# Designing a minibinder for a head decoration protein

How does a small protein grip a site where greasy side chains lie beside glycine-containing loops and acidic groups? Nonpolar surface favors burial, but any polar atom covered along with it needs a partner to replace the water it loses. A head decoration protein from Pseudomonadota poses this problem for a 73-residue minibinder. All structures and outcomes here are computed, and none rests on a binding measurement.

Target sequence: MAYRTFVEPVRAGAFLRSQGPGDISRDNAVLASGAGACPTGTVLGRVMATGKYVPLDPAAATGAEVASAILFRDVDATSSDVPCGVVARLAEVKADLLVWPAGISPEDKAAAIGQLAVNFIILR

Starting binder: SNHDDDLEREIRFLEILIEALEEALEEMEPDEAMVIDVEYRGGNYMRLEIPNKEMLRKMLNRAREMLREARAQ

In silico complex, binder last:
Amino acid sequence: MAYRTFVEPVRAGAFLRSQGPGDISRDNAVLASGAGACPTGTVLGRVMATGKYVPLDPAAATGAEVASAILFRDVDATSSDVPCGVVARLAEVKADLLVWPAGISPEDKAAAIGQLAVNFIILR
Amino acid sequence: SNHDDDLEREIRFLEILIEALEEALEEMEPDEAMVIDVEYRGGNYMRLEIPNKEMLRKMLNRAREMLREARAQ
Repeated sequence: MAYRTFVEPVRAGAFLRSQGPGDISRDNAVLASGAGACPTGTVLGRVMATGKYVPLDPAAATGAEVASAILFRDVDATSSDVPCGVVARLAEVKADLLVWPAGISPEDKAAAIGQLAVNFIILR
Repeated sequence: SNHDDDLEREIRFLEILIEALEEALEEMEPDEAMVIDVEYRGGNYMRLEIPNKEMLRKMLNRAREMLREARAQ
């Protein structure tokens, strides 16, 4: 007998436990060209020079090293800038559904968690 | 409701949050960790786990920026 496994896709915003009233927690933003295919829950940094988001990069010096938002929907920004929604503030999120840079050190992850908390993005 | 009602709720939420943070700042020792439960009429709820007074100051400054931006709309 042959078995195969189907993995249910993570739905948009599955990481989000709660958010503030109205539109306070979410921004319309741009995921920068070259970011690649980013799933919902990707932790993002903001490039100060352009205001565009990229996956968190702790080694950067552009602003991308500071965790500042979380990607709301799957977005593929491999070949172009792509409009996106982000959770930028005042939200509680499921820590285990966030997507981190591959190989992030425990120290860099702890720093990023603190950076999100300064914006009232609370991991639980 | 409409856009103005949502903005008023957002501003009021930020005012409540800032008041709670200001009260905690007055009571908190420099290295004290504190848990603040923020409850807002209308159902919104947030639990803040603040490791020290320096973090509280950063959060308060950020909340004040958010309020200024909301009021400027």

The binder surrounds target Phe120, a loop residue, with Leu17 and Leu21 from helix 1, Leu48 from strand 2, and Met59, Ala63 and Met66 from helix 2. Helix 1 also follows the target loop from Pro21 to Ile24, while strand 2 lies against target Leu90, Ala91 and Glu92. Every mutation below is in the binder, and each mutant is made from, and compared with, the best design so far.

## p.Tyr45His

What happens when a smaller, more polar ring replaces this strand 2 tyrosine?

Prediction: The mutant performs about as well in silico as the starting design, which is retained. Tyr45 only grazes target Ser18, and histidine only grazes target Glu92, so neither ring seems to contribute much.

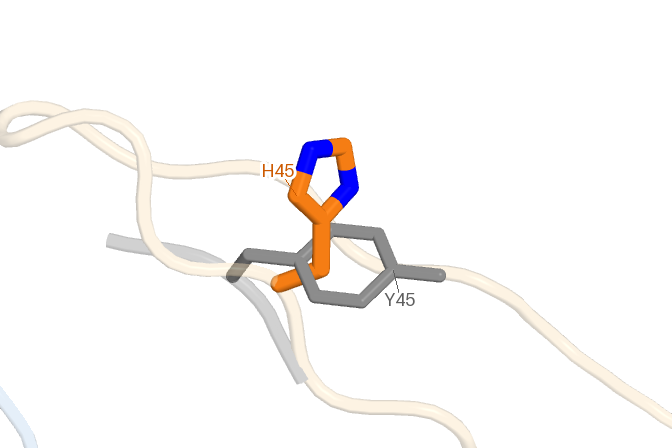
Close-up of p.Tyr45His, with the old side chain gray and the new one orange; target residues, blue in close-ups, are too distant to appear here. The close-ups each come from a single predicted structure, whose polar contacts are dashed; a bond that most other predictions lack is treated as absent in the text.

## p.Phe13Tyr, p.Leu17Ile, p.Met59Thr and p.Arg62Lys

How do these mostly conservative mutations in the two helices fare?

Prediction: The mutant is expected to be a far weaker binder, and it has no reliable pose. Phe13 had covered target Pro21 and Leu90, Leu17 and Met59 met target Phe120, and Arg62 hydrogen-bonded to target Asn119. Beta-branched isoleucine and threonine may fit poorly around the target's ring, but no single mutation can be blamed.

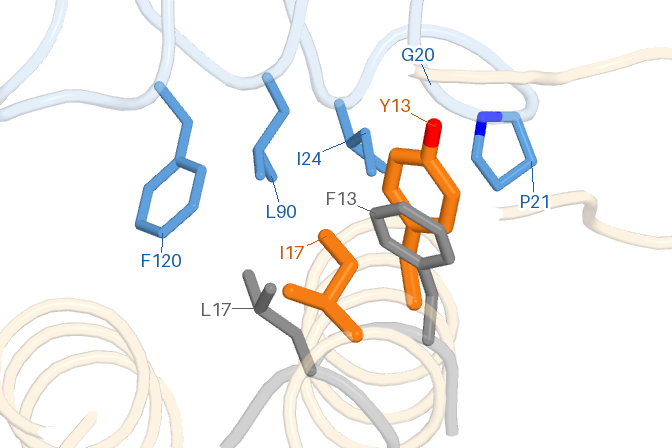
Mutations p.Phe13Tyr and p.Leu17Ile with target Pro21, Ile24, Leu90 and Phe120.

## p.Met66Lys

Lysine is long and flexible like methionine, but charged. What does the exchange do in helix 2?

Prediction: It is predicted to destabilize the complex greatly. Met66 lies against target Arg89, Leu90, Asn119 and Phe120, whereas the mutant cannot be placed with confidence. Burying a positive charge beside nonpolar groups and an arginine is the likely cost.

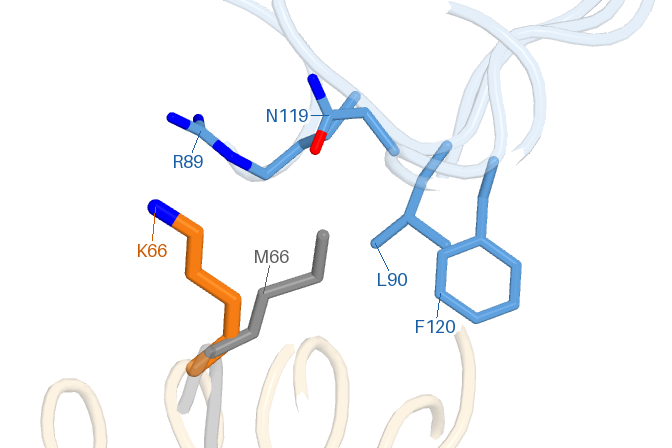
Mutation p.Met66Lys overlaid on the earlier pose, with target Arg89, Leu90, Asn119 and Phe120.

## p.Arg9Gln, p.Leu17Val, p.Asn44Glu and p.Arg47Tyr

What follows from making helix 1 and strand 2 more negative while shortening a leucine?

Prediction: This mutant underperforms severely in silico, leaving its binding geometry uncertain. Previously Arg9 rested on target Pro21, Leu17 met target Phe120, and Arg47 made a backbone hydrogen bond to target Glu92; Asn44 had no steady partner. Valine may fall short of the target's ring, although the other mutations could matter as much.

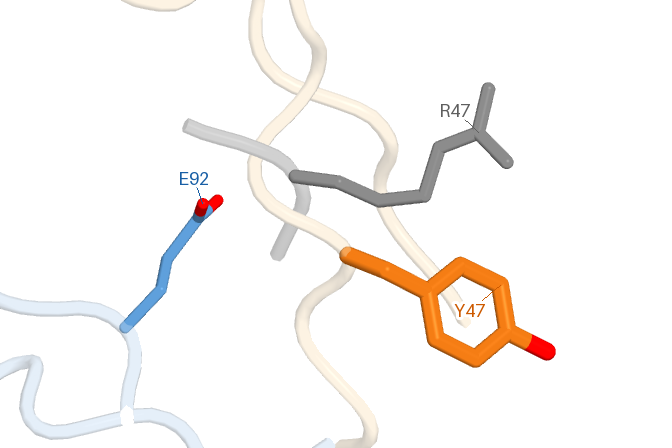
Mutation p.Arg47Tyr with target Glu92.

## p.Leu14Ala, p.Asn44His, p.Leu48Phe and p.Ala63Leu

What if helix 1 loses bulk while strand 2 and helix 2 gain it?

Prediction: A much weaker binder is expected, and no dependable pose emerges. Leu14 had covered target Ile24, Leu48 target Phe120 and Ile122, and Ala63 target Phe120. The combination may open a gap at the isoleucine while crowding the phenylalanine.

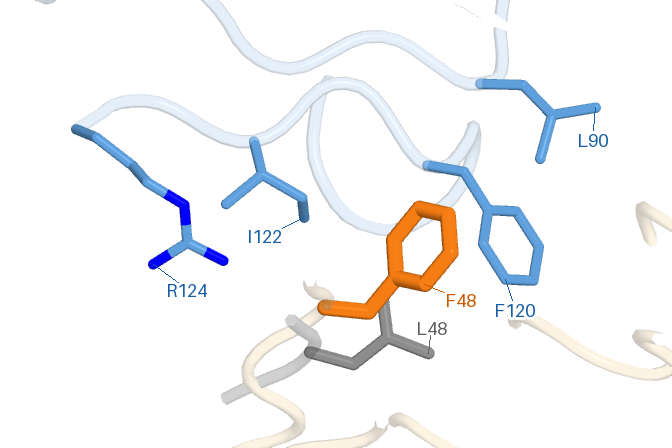
Mutation p.Leu48Phe with target Leu90, Phe120, Ile122 and Arg124.

## p.Ala63Glu

How does glutamate compare with alanine at this helix 2 position?

Prediction: Glutamate is predicted to destabilize the complex sharply. The alanine methyl sits against target Phe120, and the mutant has no trustworthy placement. A larger, charged side chain probably finds neither room nor a polar partner there.

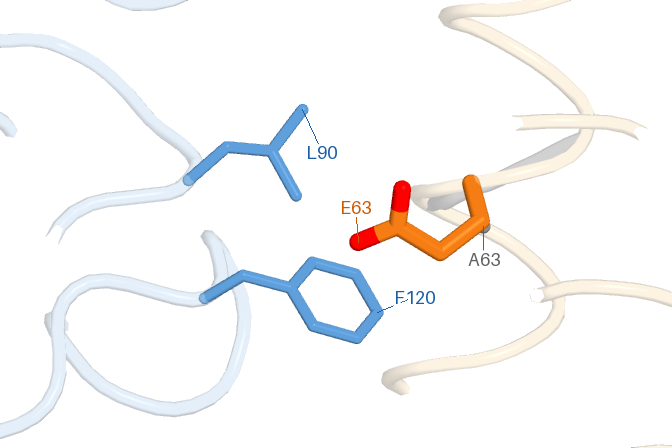
Mutation p.Ala63Glu overlaid on the earlier pose, with target Leu90 and Phe120.

## p.Glu39Asp

What comes of shortening an acidic side chain in strand 1 by one methylene?

Prediction: The mutant outperforms the starting design in silico and becomes the best design so far, so Asp39 is carried forward. Neither acid touches the target steadily, and direct contacts therefore do not explain the gain. Elsewhere, binder Asn44 gains a hydrogen bond to the backbone of target Gln19, and binder Met46 reaches target Phe120, perhaps through a small adjustment of the strands.

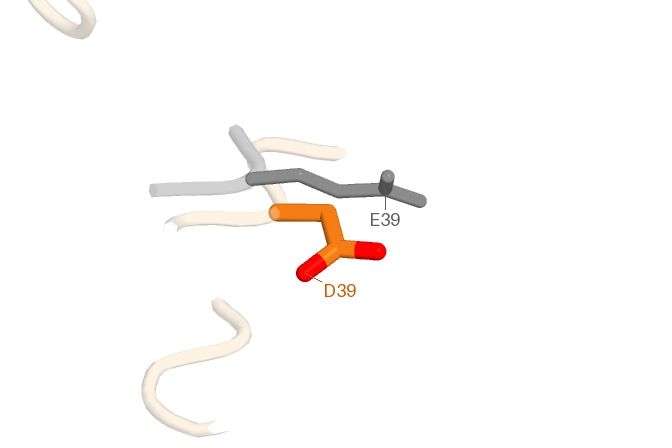
Mutation p.Glu39Asp, with no target residue near enough to draw.

## p.Arg9Glu, p.Leu17Phe, p.Leu21Phe and p.Leu48His

What happens when a charge is reversed and rings replace leucines in helix 1 and strand 2?

Prediction: The result is expected to be a far weaker binder, with no credible pose. Arg9 had touched target Pro21, and each of these leucines met target Phe120. Aromatic rings can pack well together, but here they may compete for space, while histidine adds polarity to a greasy patch.

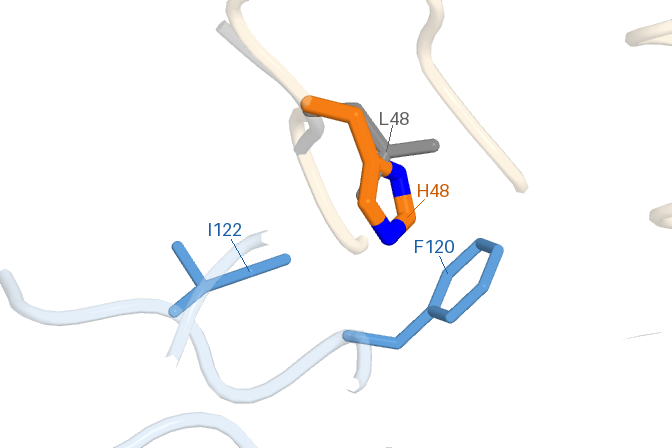
Mutation p.Leu48His with target Phe120 and Ile122.

## p.Asp6Thr, p.Arg9Val, p.Glu10His and p.Met55Ile

How does the design respond to fewer charges in helix 1 and a branched residue in helix 2?

Prediction: It underperforms by a wide margin in silico. Val9 keeps the contact with target Pro21, and His10 hydrogen-bonds to the target backbone at Pro21 and Ile24, where glutamate bonded at Asp23 and Ile24. However, Thr6 gives up target Gly22 and merely brushes Asp23, while Ile55 skims target Val118, where methionine covered both it and Gly114.

Binder Met59 gains target Ala117, but the contacts that arrived with Asp39 disappear, as does the packing of binder Arg62 against target Asn119. The interface appears to loosen in several places.

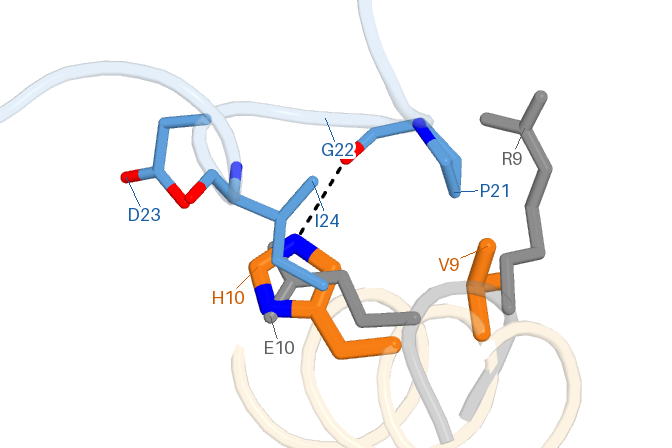
Mutations p.Glu10His and p.Arg9Val with target Pro21, Gly22, Asp23 and Ile24.

## p.Glu10Asp, p.Leu21Met, p.Met46Arg and p.Arg47Lys

What is the effect of a new charge in strand 2 alongside three conservative exchanges?

Prediction: Together they are predicted to destabilize the complex. Asp10 still touches target Ile24 but lacks glutamate's hydrogen bonds to the loop backbone. Arg46 makes only glancing contacts where methionine covered target Leu90, Ala91 and Phe120, and binder Asn44 loses its bond to target Gln19. Met21 stays on target Phe120, and Lys47 adds a backbone hydrogen bond to target Arg124, apparently too little to offset the lost reach and nonpolar packing.

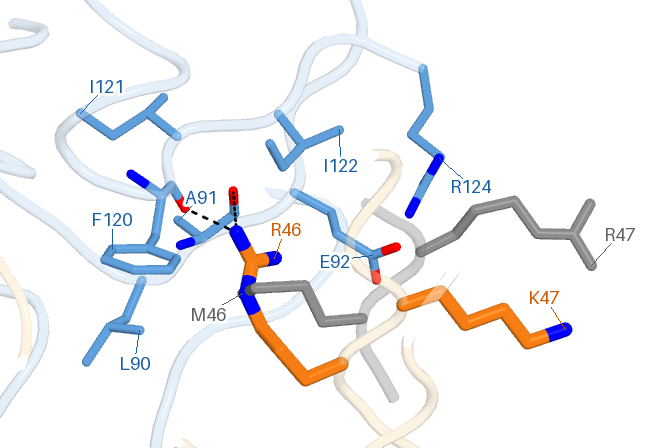
Mutations p.Met46Arg and p.Arg47Lys with target Leu90, Ala91, Glu92, Phe120 and Arg124.

## p.Leu14Arg, p.Met55Phe, p.Lys58Ser and p.Arg62Tyr

What if helix 1 gains a positive charge while helix 2 becomes less basic and more aromatic?

Prediction: In silico the mutant underperforms badly, and its position on the target is unresolved. Leu14 had met target Ile24, Met55 and Lys58 target Val118, and Arg62 target Asn119. A charge against isoleucine or the loss of arginine's hydrogen bond could each contribute.

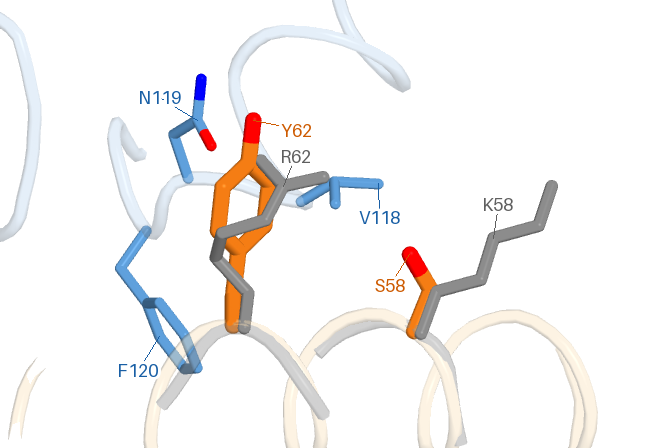
Mutations p.Arg62Tyr and p.Lys58Ser overlaid on the earlier pose, with target Val118, Asn119 and Phe120.

## p.Leu17Gln

How does a neutral amide compare with this helix 1 leucine?

Prediction: Binding is expected to be about the same, and leucine stays. Leu17 lies against target Phe120, whereas glutamine only brushes it and target Leu90. Binder Leu48 and Met66 lose target Ile122 and Phe120 respectively, while binder Phe13 gains target Gly20. Close packing from position 17 thus seems dispensable, a reason for caution in blaming it for the earlier combined mutants.

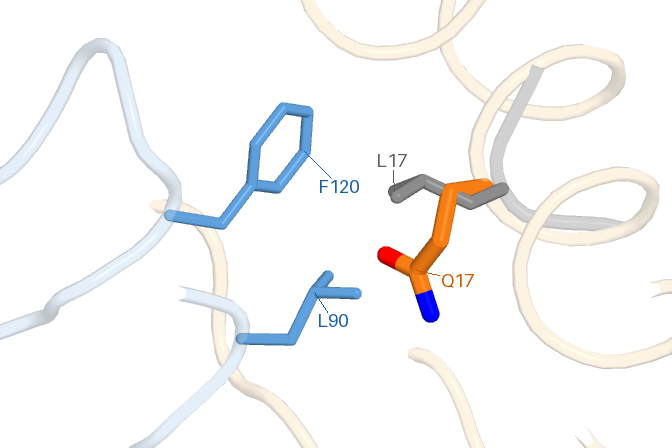
Mutation p.Leu17Gln with target Leu90 and Phe120.

## p.Leu14Tyr

What does a phenol ring do one turn earlier in helix 1?

Prediction: It is expected to make a weaker binder. Tyrosine keeps leucine's contact with target Ile24 and adds target Leu90. Yet binder Asp6 and Arg9 come away from target Gly22 and Pro21, and binder Asn44 loses its hydrogen bond to target Gln19. The larger ring may wedge the helix off the loop.

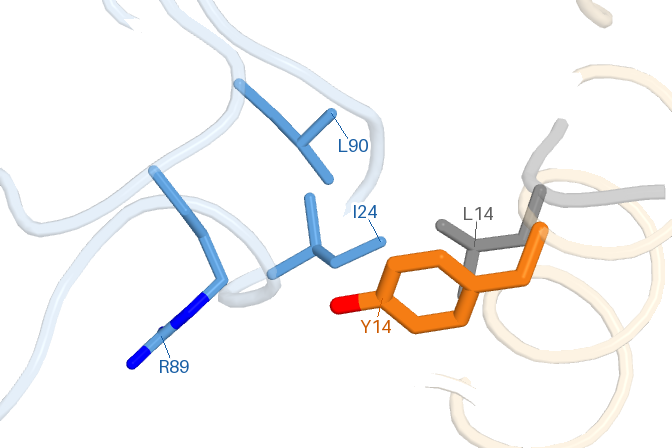
Mutation p.Leu14Tyr with target Ile24, Arg89 and Leu90.

## p.Leu21Asn

Asparagine resembles leucine in shape but is polar. How does it fare later in helix 1?

Prediction: The mutation is predicted to destabilize the complex severely. Leucine sits against target Phe120, which asparagine hardly reaches. Nonpolar cover for this ring appears to matter much more at binder position 21 than at 17, though asparagine's low helix propensity may also contribute.

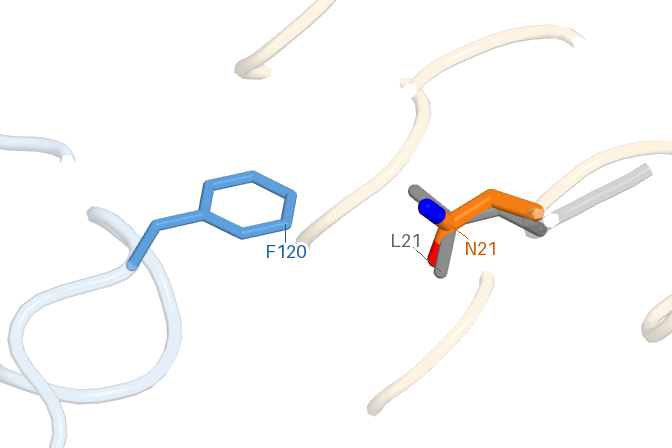
Mutation p.Leu21Asn with target Phe120.

## p.Arg9Lys, p.Phe13Trp, p.Leu21His and p.Tyr45Arg

What results from new rings and a lysine in helix 1, plus an arginine in strand 2?

Prediction: The mutant underperforms the best design so far in silico. Lys9 and Trp13 still meet target Pro21, but tryptophan lacks phenylalanine's contact with target Leu90. His21 remains on target Phe120 while binder Met66 leaves it, and Arg45 is as peripheral as tyrosine was. Thinner nonpolar coverage is a plausible cause.

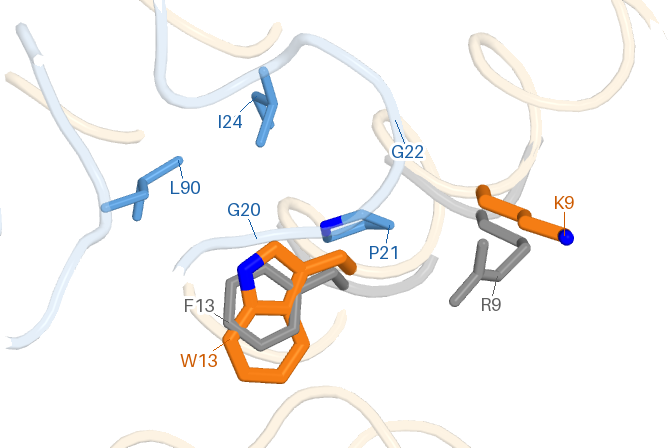
Mutations p.Phe13Trp and p.Arg9Lys with target Gly20, Pro21, Gly22, Ile24 and Leu90.

## p.His3Arg, p.Asn44Tyr, p.Met55Phe and p.Ala70Val

How do larger side chains spread over both helices and strand 2 affect the design?

Prediction: They are predicted to stabilize the complex, and all four are carried forward in the new best design so far. Arg3 forms a salt bridge with target Asp23, where histidine had no steady contact. Tyr44 trades asparagine's bond to the target Gln19 backbone for one to the target Leu90 backbone, and lies along target Ser18, Gln19 and Gly20. Phe55 keeps target Gly114 and Val118 and adds Ala117, on a helix face whose small residues plausibly leave room for a ring.

Position 70 still has no steady partner, and binder Glu10 loses its bond to target Ile24. No mutation can be credited alone, and Phe55 also appeared in an earlier mutant that fared far worse.

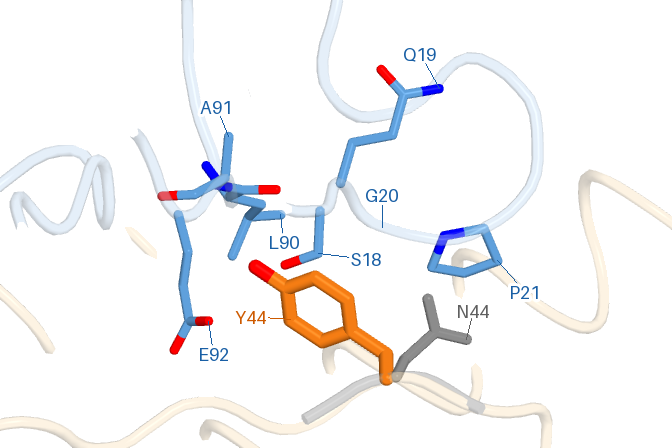
Mutation p.Asn44Tyr with target Ser18, Gln19, Gly20, Pro21 and Leu90.

## p.Arg62Phe

What happens when an aromatic ring replaces this helix 2 arginine?

Prediction: A far weaker binder is expected. Phenylalanine touches target Arg89, Asn119 and Phe120 but cannot supply arginine's hydrogen bond to Asn119, and binder Met66 also loses that asparagine. Covering an amide without satisfying it probably costs more than the extra packing returns.

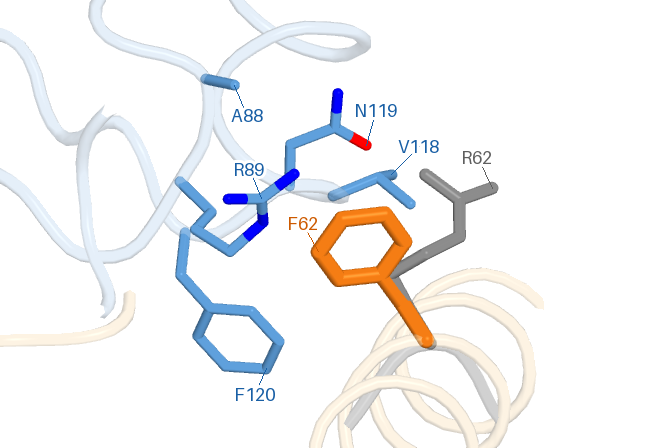
Mutation p.Arg62Phe with target Arg89, Val118, Asn119 and Phe120.

## p.Glu8Ala

What does trimming this helix 1 glutamate to a methyl group do?

Prediction: The computed stability of the complex is essentially unchanged, and glutamate is kept. Neither side chain has a lasting contact with the target, which probably explains the indifference.

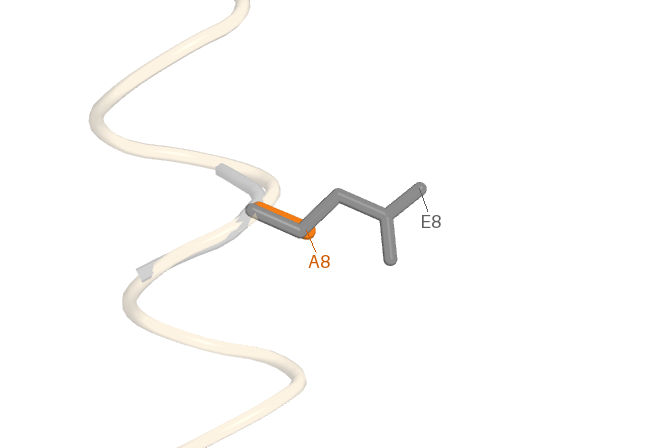
Mutation p.Glu8Ala, with no target residue near enough to draw.

## The design with p.His3Arg, p.Glu39Asp, p.Asn44Tyr, p.Met55Phe and p.Ala70Val

The best design overall carries these five mutations. It far outperforms the starting design in silico, and its interface is predicted with confidence.

Final binder: SNRDDDLEREIRFLEILIEALEEALEEMEPDEAMVIDVDYRGGYYMRLEIPNKEFLRKMLNRAREMLREVRAQ

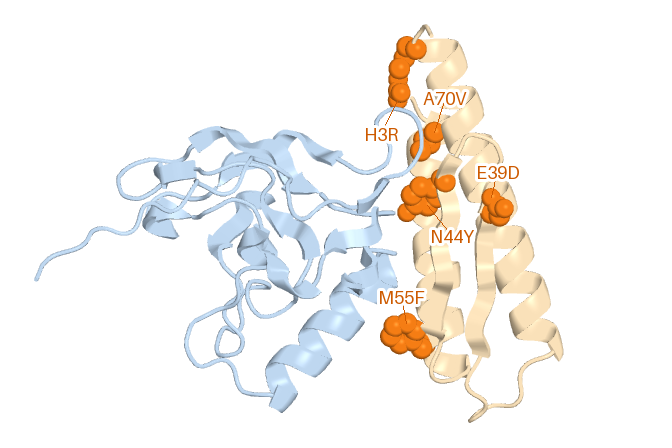
The whole final complex, with the target pale blue, the binder pale orange and the side chains that differ from the start as orange spheres.

## What this target wants from a binder

The predictions favor a nonpolar enclosure for target Phe120 and nearby Leu90 and Ile122, built from binder Leu21, Met46, Leu48, Met59, Met66 and a small Ala63. Single mutations give the clearest support at binder positions 21, 63 and 66, whereas position 17 tolerates glutamine. Binder Phe13 and Leu14 cover target Pro21 and Ile24, and both mutants with larger rings there underperform.

Around this center, the predictions favor long polar side chains that reach their partners: binder Arg62 to target Asn119, and probably binder Glu10 to the backbone of target Asp23. They also favor, as a group, binder Arg3 beside that aspartate, Tyr44 along target Ser18 to Gly20, and Phe55 on the target helix. Binder Asp39 seems to help indirectly.

The changes to avoid, by these predictions, are charge in the enclosure, as with lysine at binder position 66 or glutamate at 63, a short polar residue at 21, extra bulk at 14, and a side chain at 62 that cannot hydrogen-bond.